# Side-chain swaps in a nanobody against a Lokiarchaeota AsnC-type protein

The target is an HTH asnC-type domain-containing protein from Candidatus Lokiarchaeota.

Target sequence: MSTITKLDDIDKAIINMLQKDPSITHSQIAKKLDRSQPAIGARIKKLNENGILATQIGVDFSNPDVNSVLNLVKVELTTSNPEDVFALSKVCPYIINALKTSGEYNVLMFMACSSLKRLDTILDRHFRNKEYVRKIQMDLITSYAHPFILPVDFMSENFENPDDPCKITTCPYCETLLSKEKDKK

Starting nanobody, numbered sequentially along the chain: QVQLQESGGGVVGPGGSLRLACAFSGRISNIISVAWFRQTPGEERDFVAAIFWTGGLASYGDFVEGRFTITRDNAKNTVNLQMNFLKPEDTADYYCAALVEPSYKDFILYWGQGTQVTVSS

Predicted complex (target, then binder):
């Protein structure tokens, strides 16, 4: 028995309906499953509380009107411990998510910025020529089979300095944060 | 909310050593990283060193040139800056700062009050 999974067939049906139509009402679900609206509501509440059902508003990168360059960045850390890269992904708005993987590269990241040049600057700061990174590969994502929805922090990118995409108050590892006139307006 | 208190500043001769400490209290489980900055009167703050709280990855400003070491002590809830081979140019007010994330992507940077380091010639 799985110690963490408690989904029954009704729970699975609810999740599937919400995936197909995120605006579907509890009343509509109840009608389709021949259940009472309060019973459906209780199930959805429980699914949210245990963290199985989750929602995140994001940007669909498959839409050609999105003005943000998405990349898959693969890194081999010299240790198998990704904790500091995960911590960096929390503060760096250009690292949308970071995953530990079992392959030759042991960390994968989805990264986006307004331009490849600015993204390359971010890679230089955090990953290139660092003793904790053995190798790095950046793959530009050029097309999508399905909508690819990720959260993006549009408010954090620093457009006042073309050479420094980071805001001074959110990234303590940027060498230009506090002592350089380059990020001055 | 996180409270920071620096200590360990003082007067030392050239080539001497000091160990600064930044003590944390409050909601320390929310700390992402801790950094040291320094400032001389009339100038902008200079980055000295930073350390990620979870894995201990550290970085240093160029002027450090291997002379300083930043470490954390999870048992004492402190971050320490070991400063060796001190030069008169290292004279400054030293501040610790903690970056915390109290809720998803809502970052706060807390500053300590500072501790004076004087390297007398």

All structures and binding effects here are computed, and it would take experiments to confirm them.

## 1. G55H/E101W

The nanobody's Gly55, in CDR2, hydrogen bonds through its backbone to the target's Asp84, while Glu101, in CDR3, forms a salt bridge with the target's Lys90. The mutant is far less likely to bind, by the model, and has no reliable placement. Tryptophan cannot make that salt bridge and histidine adds bulk to the loop, so either swap could be responsible.

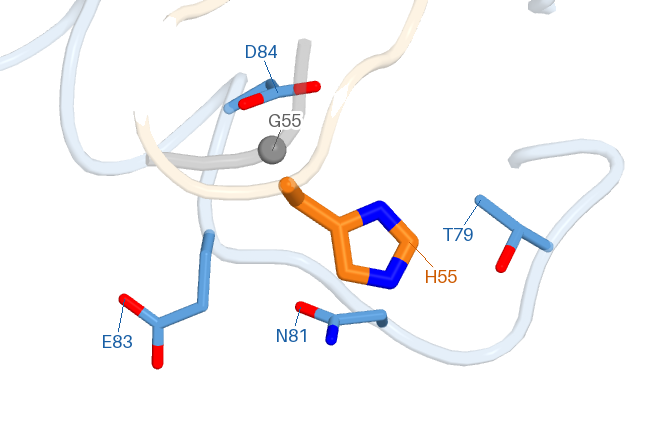
G55H near the target's Asn81, Glu83 and Asp84, with the old side chain in gray, the new one in orange and target residues in blue. Each close-up shows one of several predicted models, with close polar atoms joined by dashes; the description keeps to bonds found in a majority of the models.

## 2. I51L/G55K

In CDR2, Ile51 only grazes the target's Tyr173, and Gly55 has its backbone bond to Asp84. With both swapped, predicted binding is about unchanged, and the starting design stays.

The nanobody shifts, and Leu51 makes no lasting contact. Lys55 keeps the backbone bond and lies against the target's Asn81 and Asp84, while the nanobody's Thr54 gains a backbone bond to Asp84. Position 55 apparently need not be glycine.

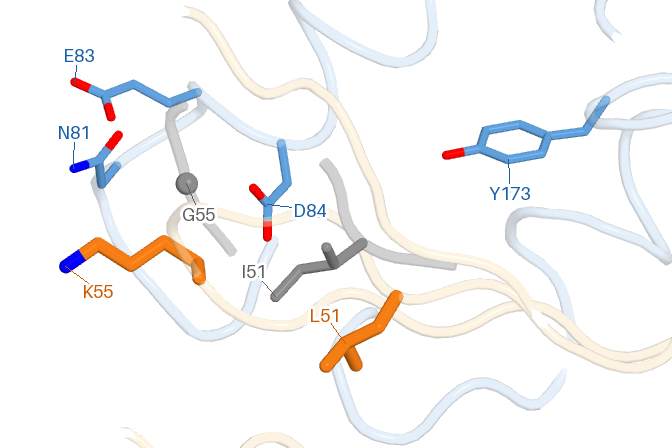
G55K and I51L with the target's Asn81, Glu83, Asp84 and Tyr173.

## 3. I51Y/F52L

Next to the peripheral Ile51, the nanobody's Phe52 rests against the target's Asp84, Ala87, Leu88 and Tyr173. This mutant ranks lower, with no dependable bound structure. Leucine may be too small to cover the surface that the ring covers, though the larger tyrosine at 51 could also disturb the loop.

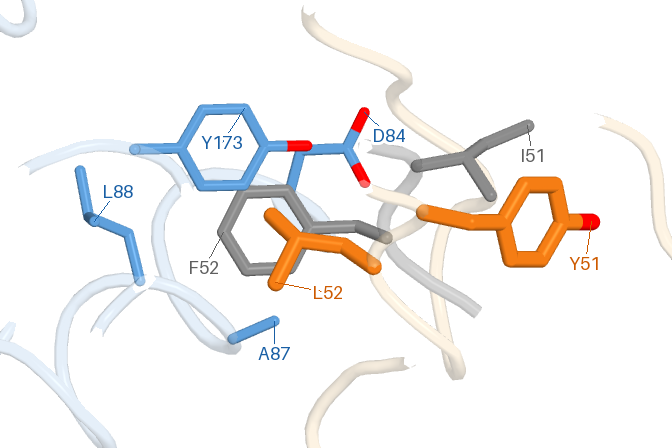
F52L and I51Y with the target's Asp84, Ala87, Leu88 and Tyr173.

## 4. S59T/F107V

Ser59 in CDR2 touches the target's Tyr173, and Phe107 in CDR3 lies across its Lys90 and Val91. The pair comes out about level in the prediction and is not kept.

Thr59 still meets Tyr173, but Val107 reaches only Val91. As the nanobody repositions, its Glu101 settles against Lys90 and its Leu109 against the target's Thr170, which may make up for the lost ring.

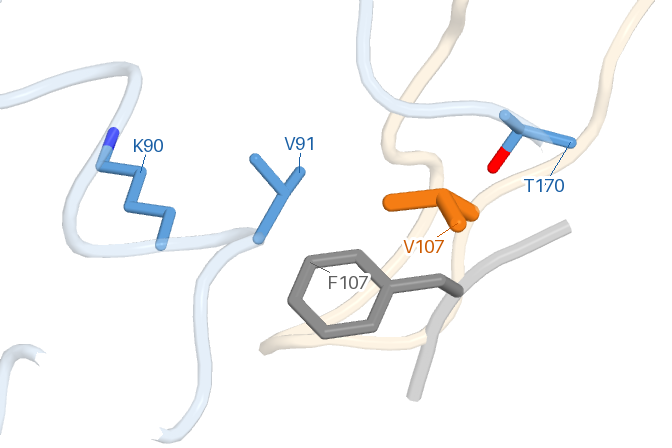
F107V with the target's Lys90, Val91 and Thr170.

## 5. T54N

Thr54 in CDR2 brushes the target's Glu83, Asp84 and Ala87. Asparagine here is predicted to strengthen binding greatly, making this the best design so far.

Asn54 sits against Glu83, while the nanobody's Gly55 loses its backbone bond to Asp84. An unbranched, polar side chain may suit this acidic stretch of helix, or the turn of the loop, better than threonine. The contacts alone do not explain so large a gain.

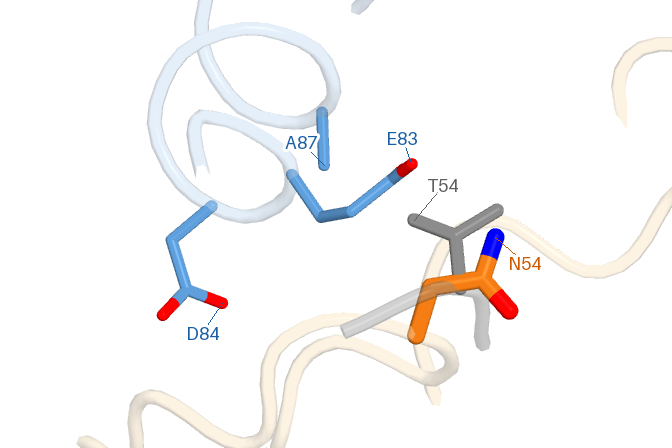
T54N with the target's Glu83, Asp84 and Ala87.

## 6. L57K

Leu57 in CDR2 bonds to the target's Asp84 through its backbone, and its side chain nestles against Asp84 and Tyr132. The lysine mutant is expected to be a much weaker binder, and the model cannot place it with confidence. A positive charge near an aspartate looks attractive, but this spot probably needs leucine's nonpolar surface against the tyrosine ring.

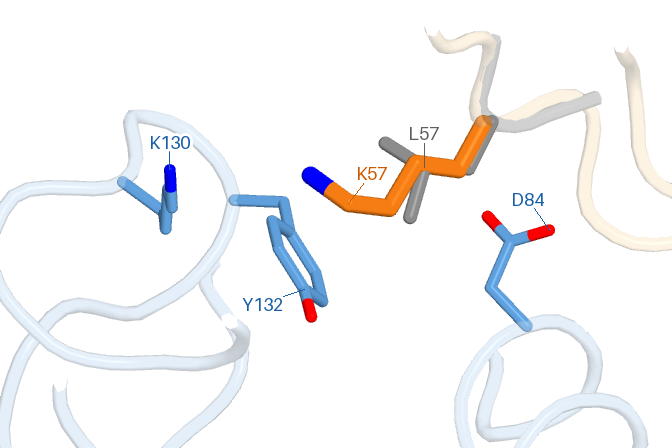
L57K laid onto the earlier design's pose, with the target's Asp84, Lys130 and Tyr132.

## 7. A35V/L99R

In the best design so far, Ala35 in CDR1 touches the target's Tyr173, and Leu99 in CDR3 touches Tyr173 and Leu177. The mutant comes out far behind in the prediction.

Neither new residue holds on to Tyr173, and Arg99 lies against the target's Val91 and Leu177. The nanobody moves, and its Lys105 loses a hydrogen bond to the backbone of the target's Lys90. Extra bulk at 35 and a charge among nonpolar neighbors are both plausible causes.

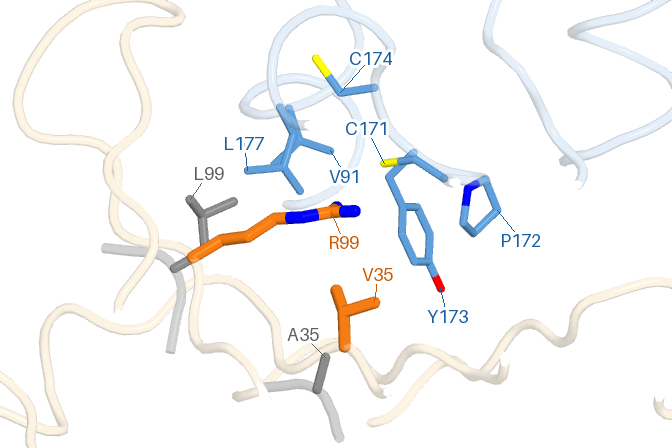
L99R and A35V with target residues including Val91, Tyr173 and Leu177.

## 8. A35N/L57I

These swaps replace the nanobody's Ala35, beside the target's Tyr173, and Leu57, beside its Asp84 and Tyr132. Together they are predicted to weaken binding.

Ile57 keeps leucine's contacts, while Asn35 trades Tyr173 for the target's Leu177. In the altered pose, the nanobody's Phe47 meets Tyr173, Leu99 meets Pro172 and Gly55 regains its bond to Asp84, but Lys105 loses its bond to Lys90. Position 35 may need to stay small, although isoleucine's different shape could contribute too.

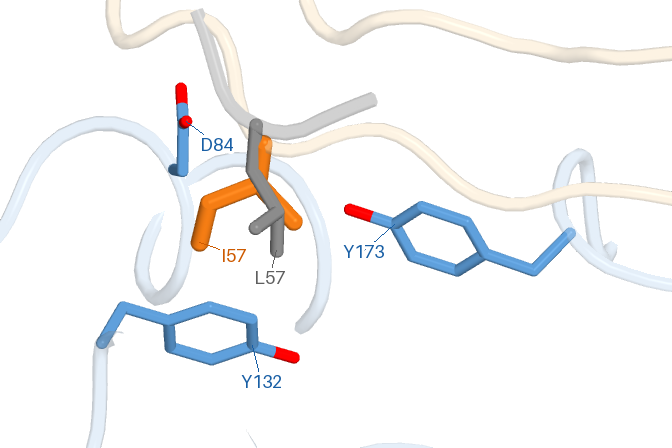
L57I with the target's Asp84, Tyr132 and Tyr173.

## 9. K105R

Lys105 in CDR3 donates a hydrogen bond to the backbone of the target's Lys90. With arginine the design ranks about the same, so lysine stays.

Arg105 bonds to the backbone of the target's Lys90 and Val91, leans on Pro93 and forms a salt bridge with Asp153. The nanobody also adjusts, bringing its framework Phe47 to the target's Leu178. The contacts do not reveal why these additions bring no predicted gain.

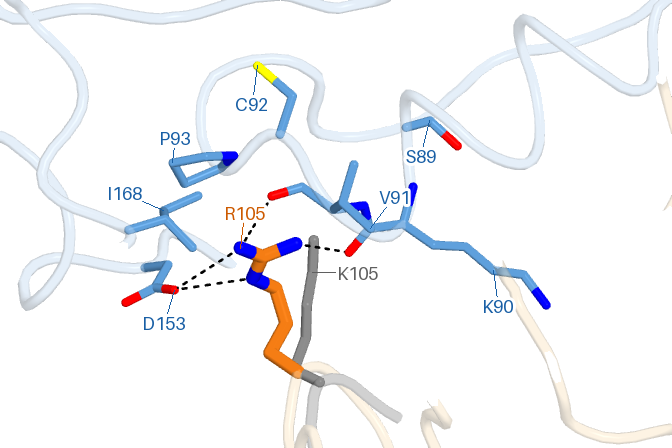
K105R with target residues including Lys90, Val91, Pro93 and Asp153.

## 10. I32G/K105Y

Ile32 in CDR1 lies against the target's Lys90 and Val91, and Lys105 bonds to the Lys90 backbone. This mutant ranks far lower, and no convincing complex emerges. Glycine removes a nonpolar contact and tyrosine removes a flexible, charged donor. Both act on the same end of a target helix, and their effects cannot be separated here.

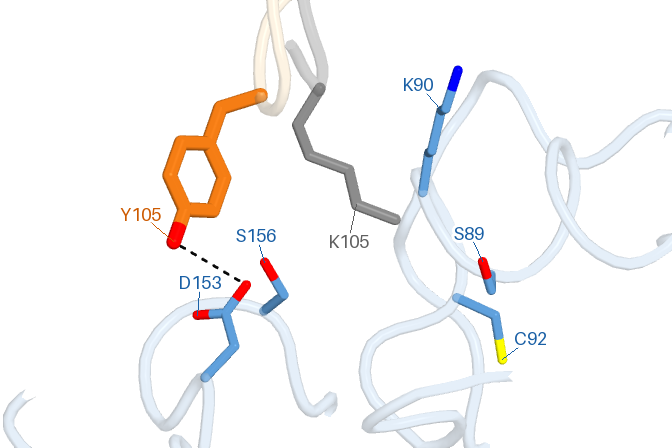
K105Y with target residues including Ser89, Lys90 and Asp153.

## 11. L57R/K105Y

Here the swaps replace Leu57, which meets the target's Asp84 and Tyr132, and Lys105, which bonds to its Lys90. The model finds this mutant much less likely to bind and leaves its position uncertain. Arginine may share lysine's problem at 57, a charge where nonpolar packing is wanted. Tyrosine at 105 may add to the loss, but it has not been tested alone.

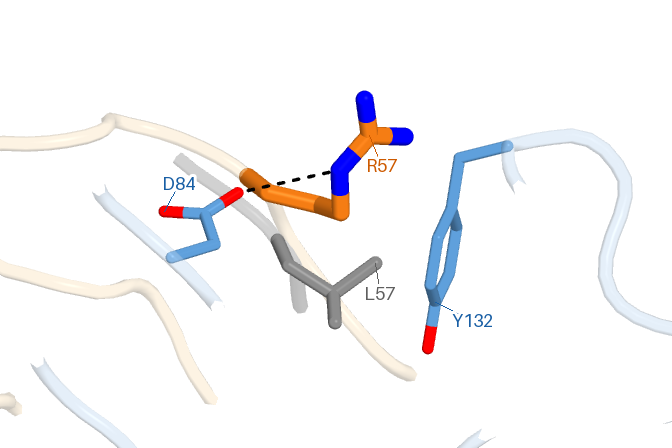
L57R with the target's Asp84 and Tyr132.

## 12. Y104E/K105G

In CDR3, Tyr104 makes glancing contact with the target's Gln56 and Pro151, next to Lys105 and its bond to Lys90. The mutant is expected to be a weaker binder.

Neither Glu104 nor Gly105 keeps a consistent hold on the target. The nanobody shifts, and its Gly55 bonds to Asp84 again. Losing both a ring and a hydrogen bond donor probably loosens CDR3, and glutamate may be unwelcome near the target's Asp153.

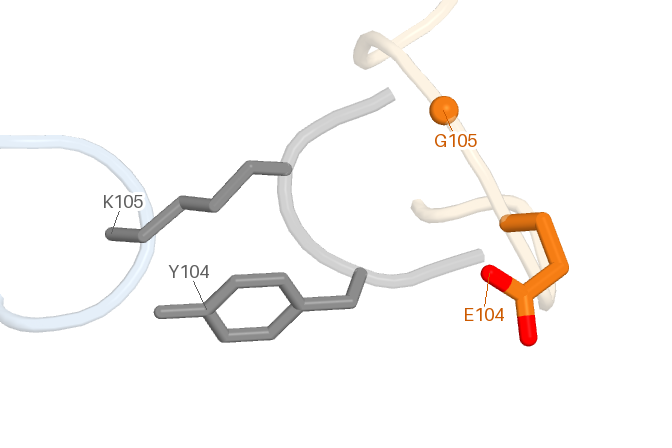
K105G and Y104E, with the old binder laid onto the new pose and no target residue close enough to draw.

## 13. V34Y

Val34 in CDR1 hydrogen bonds through its backbone to the target's Tyr173. Tyrosine here is predicted to weaken binding sharply, with no trustworthy docking arrangement. The bond does not use the side chain, so the cause is probably indirect. This position usually faces a nanobody's core, where a large ring could distort the backbone.

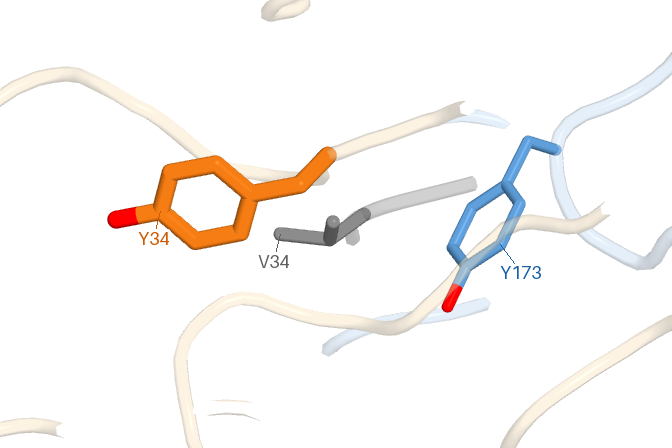
V34Y with the target's Tyr173.

## 14. E101D

Glu101 in CDR3 forms a salt bridge with the target's Lys90, and aspartate offers the same charge on a side chain one carbon shorter. The mutant comes out behind in the prediction.

Asp101 has no stable target contact, probably because it lacks the reach. As the nanobody resettles, its Lys105 also loses the bond to Lys90, while Gly55 recovers the one to Asp84.

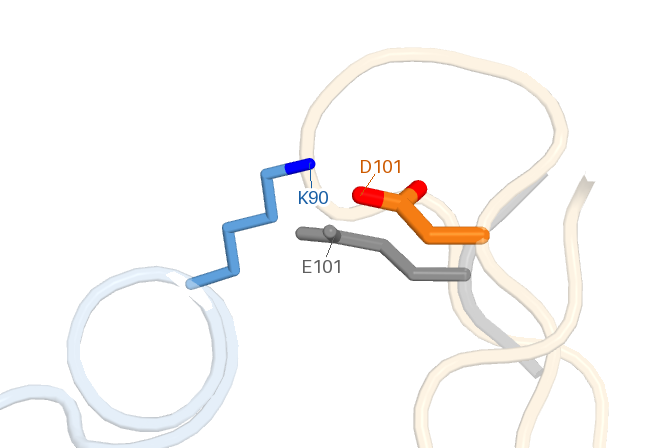
E101D with the target's Lys90.

## 15. I28T/Y104W

Ile28 in CDR1 has no persistent target contact, and Tyr104 in CDR3 skims the target's Gln56 and Pro151. This mutant is more likely to bind, by the model, and becomes the best design so far.

Trp104 rests on the target's Pro151 and Asp153. The nanobody's Lys105 now touches Asp153 too, and Leu57 gains a backbone bond to Tyr173. Thr28 stays clear of the target, so the broader ring is the likelier cause, though neither swap is tested alone.

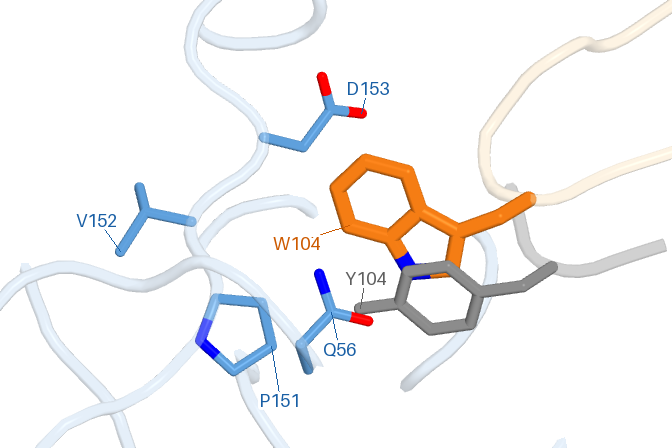
Y104W with the target's Gln56, Pro151, Val152 and Asp153.

## 16. S59F/K105R

Ser59 touches the target's Tyr173, while Lys105 bonds to the Lys90 backbone and touches Asp153. The mutant ranks higher, and both swaps are kept.

Phe59 lies against Tyr173. Arg105 bonds to the backbone of the target's Lys90 and Val91, contacts Pro93 and forms a salt bridge with Asp153. The accompanying shift costs the nanobody its Ala50 and Leu57 contacts with Tyr173, and the Glu101 salt bridge. K105R made little predicted difference alone, so the gain may come from the new aromatic pairing, or from arginine working better beside Trp104.

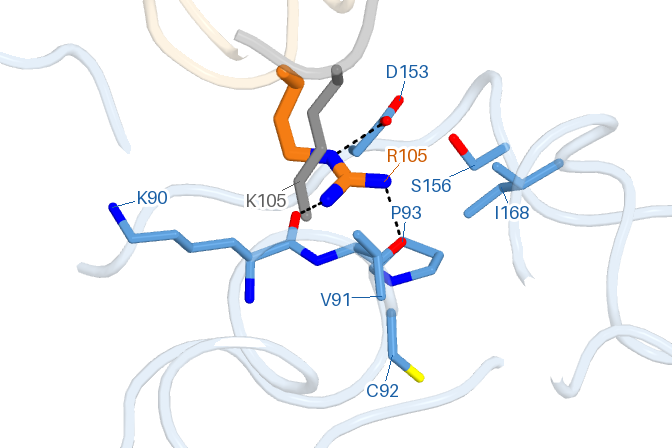
K105R with target residues including Lys90, Val91, Pro93 and Asp153.

## What this target wants

The best design overall carries I28T/T54N/S59F/Y104W/K105R. It ranks far higher than the starting nanobody, with a moderately confident predicted interface.

Final sequence: QVQLQESGGGVVGPGGSLRLACAFSGRTSNIISVAWFRQTPGEERDFVAAIFWNGGLAFYGDFVEGRFTITRDNAKNTVNLQMNFLKPEDTADYYCAALVEPSWRDFILYWGQGTQVTVSS

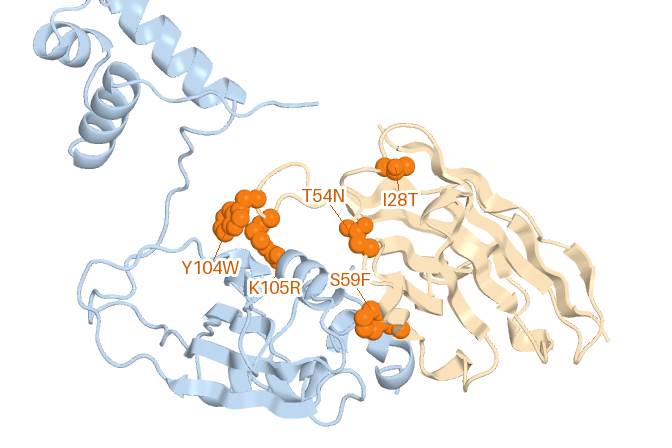
The final complex, with the target in pale blue, the nanobody in pale orange and side chains that differ from the start as orange spheres.

The predictions favor covering the target's helix from Glu83 to Val91. In CDR2, that means asparagine at 54 beside Glu83, phenylalanine at 52 over Ala87 and Leu88, and leucine at 57 against Tyr132, with the backbone of Gly56 and Leu57 bonding to Asp84. Further along, the nanobody's nonpolar Ile32 and Phe107 cover Lys90 and Val91.

Around that helix, they favor a large ring at 104 against the target's Pro151 to Asp153, a long positive hydrogen bond donor at 105 reaching Asp153 and the Lys90 backbone, and an aromatic at 59 against Tyr173. The support for these comes from paired swaps.

The predictions most clearly disfavor lysine at 57, tyrosine at 34 and aspartate at 101, each tested alone. Paired swaps also caution against enlarging Ala35, shrinking Ile32 or Phe52, putting arginine at 57 or 99, and giving up the positive charge at 105.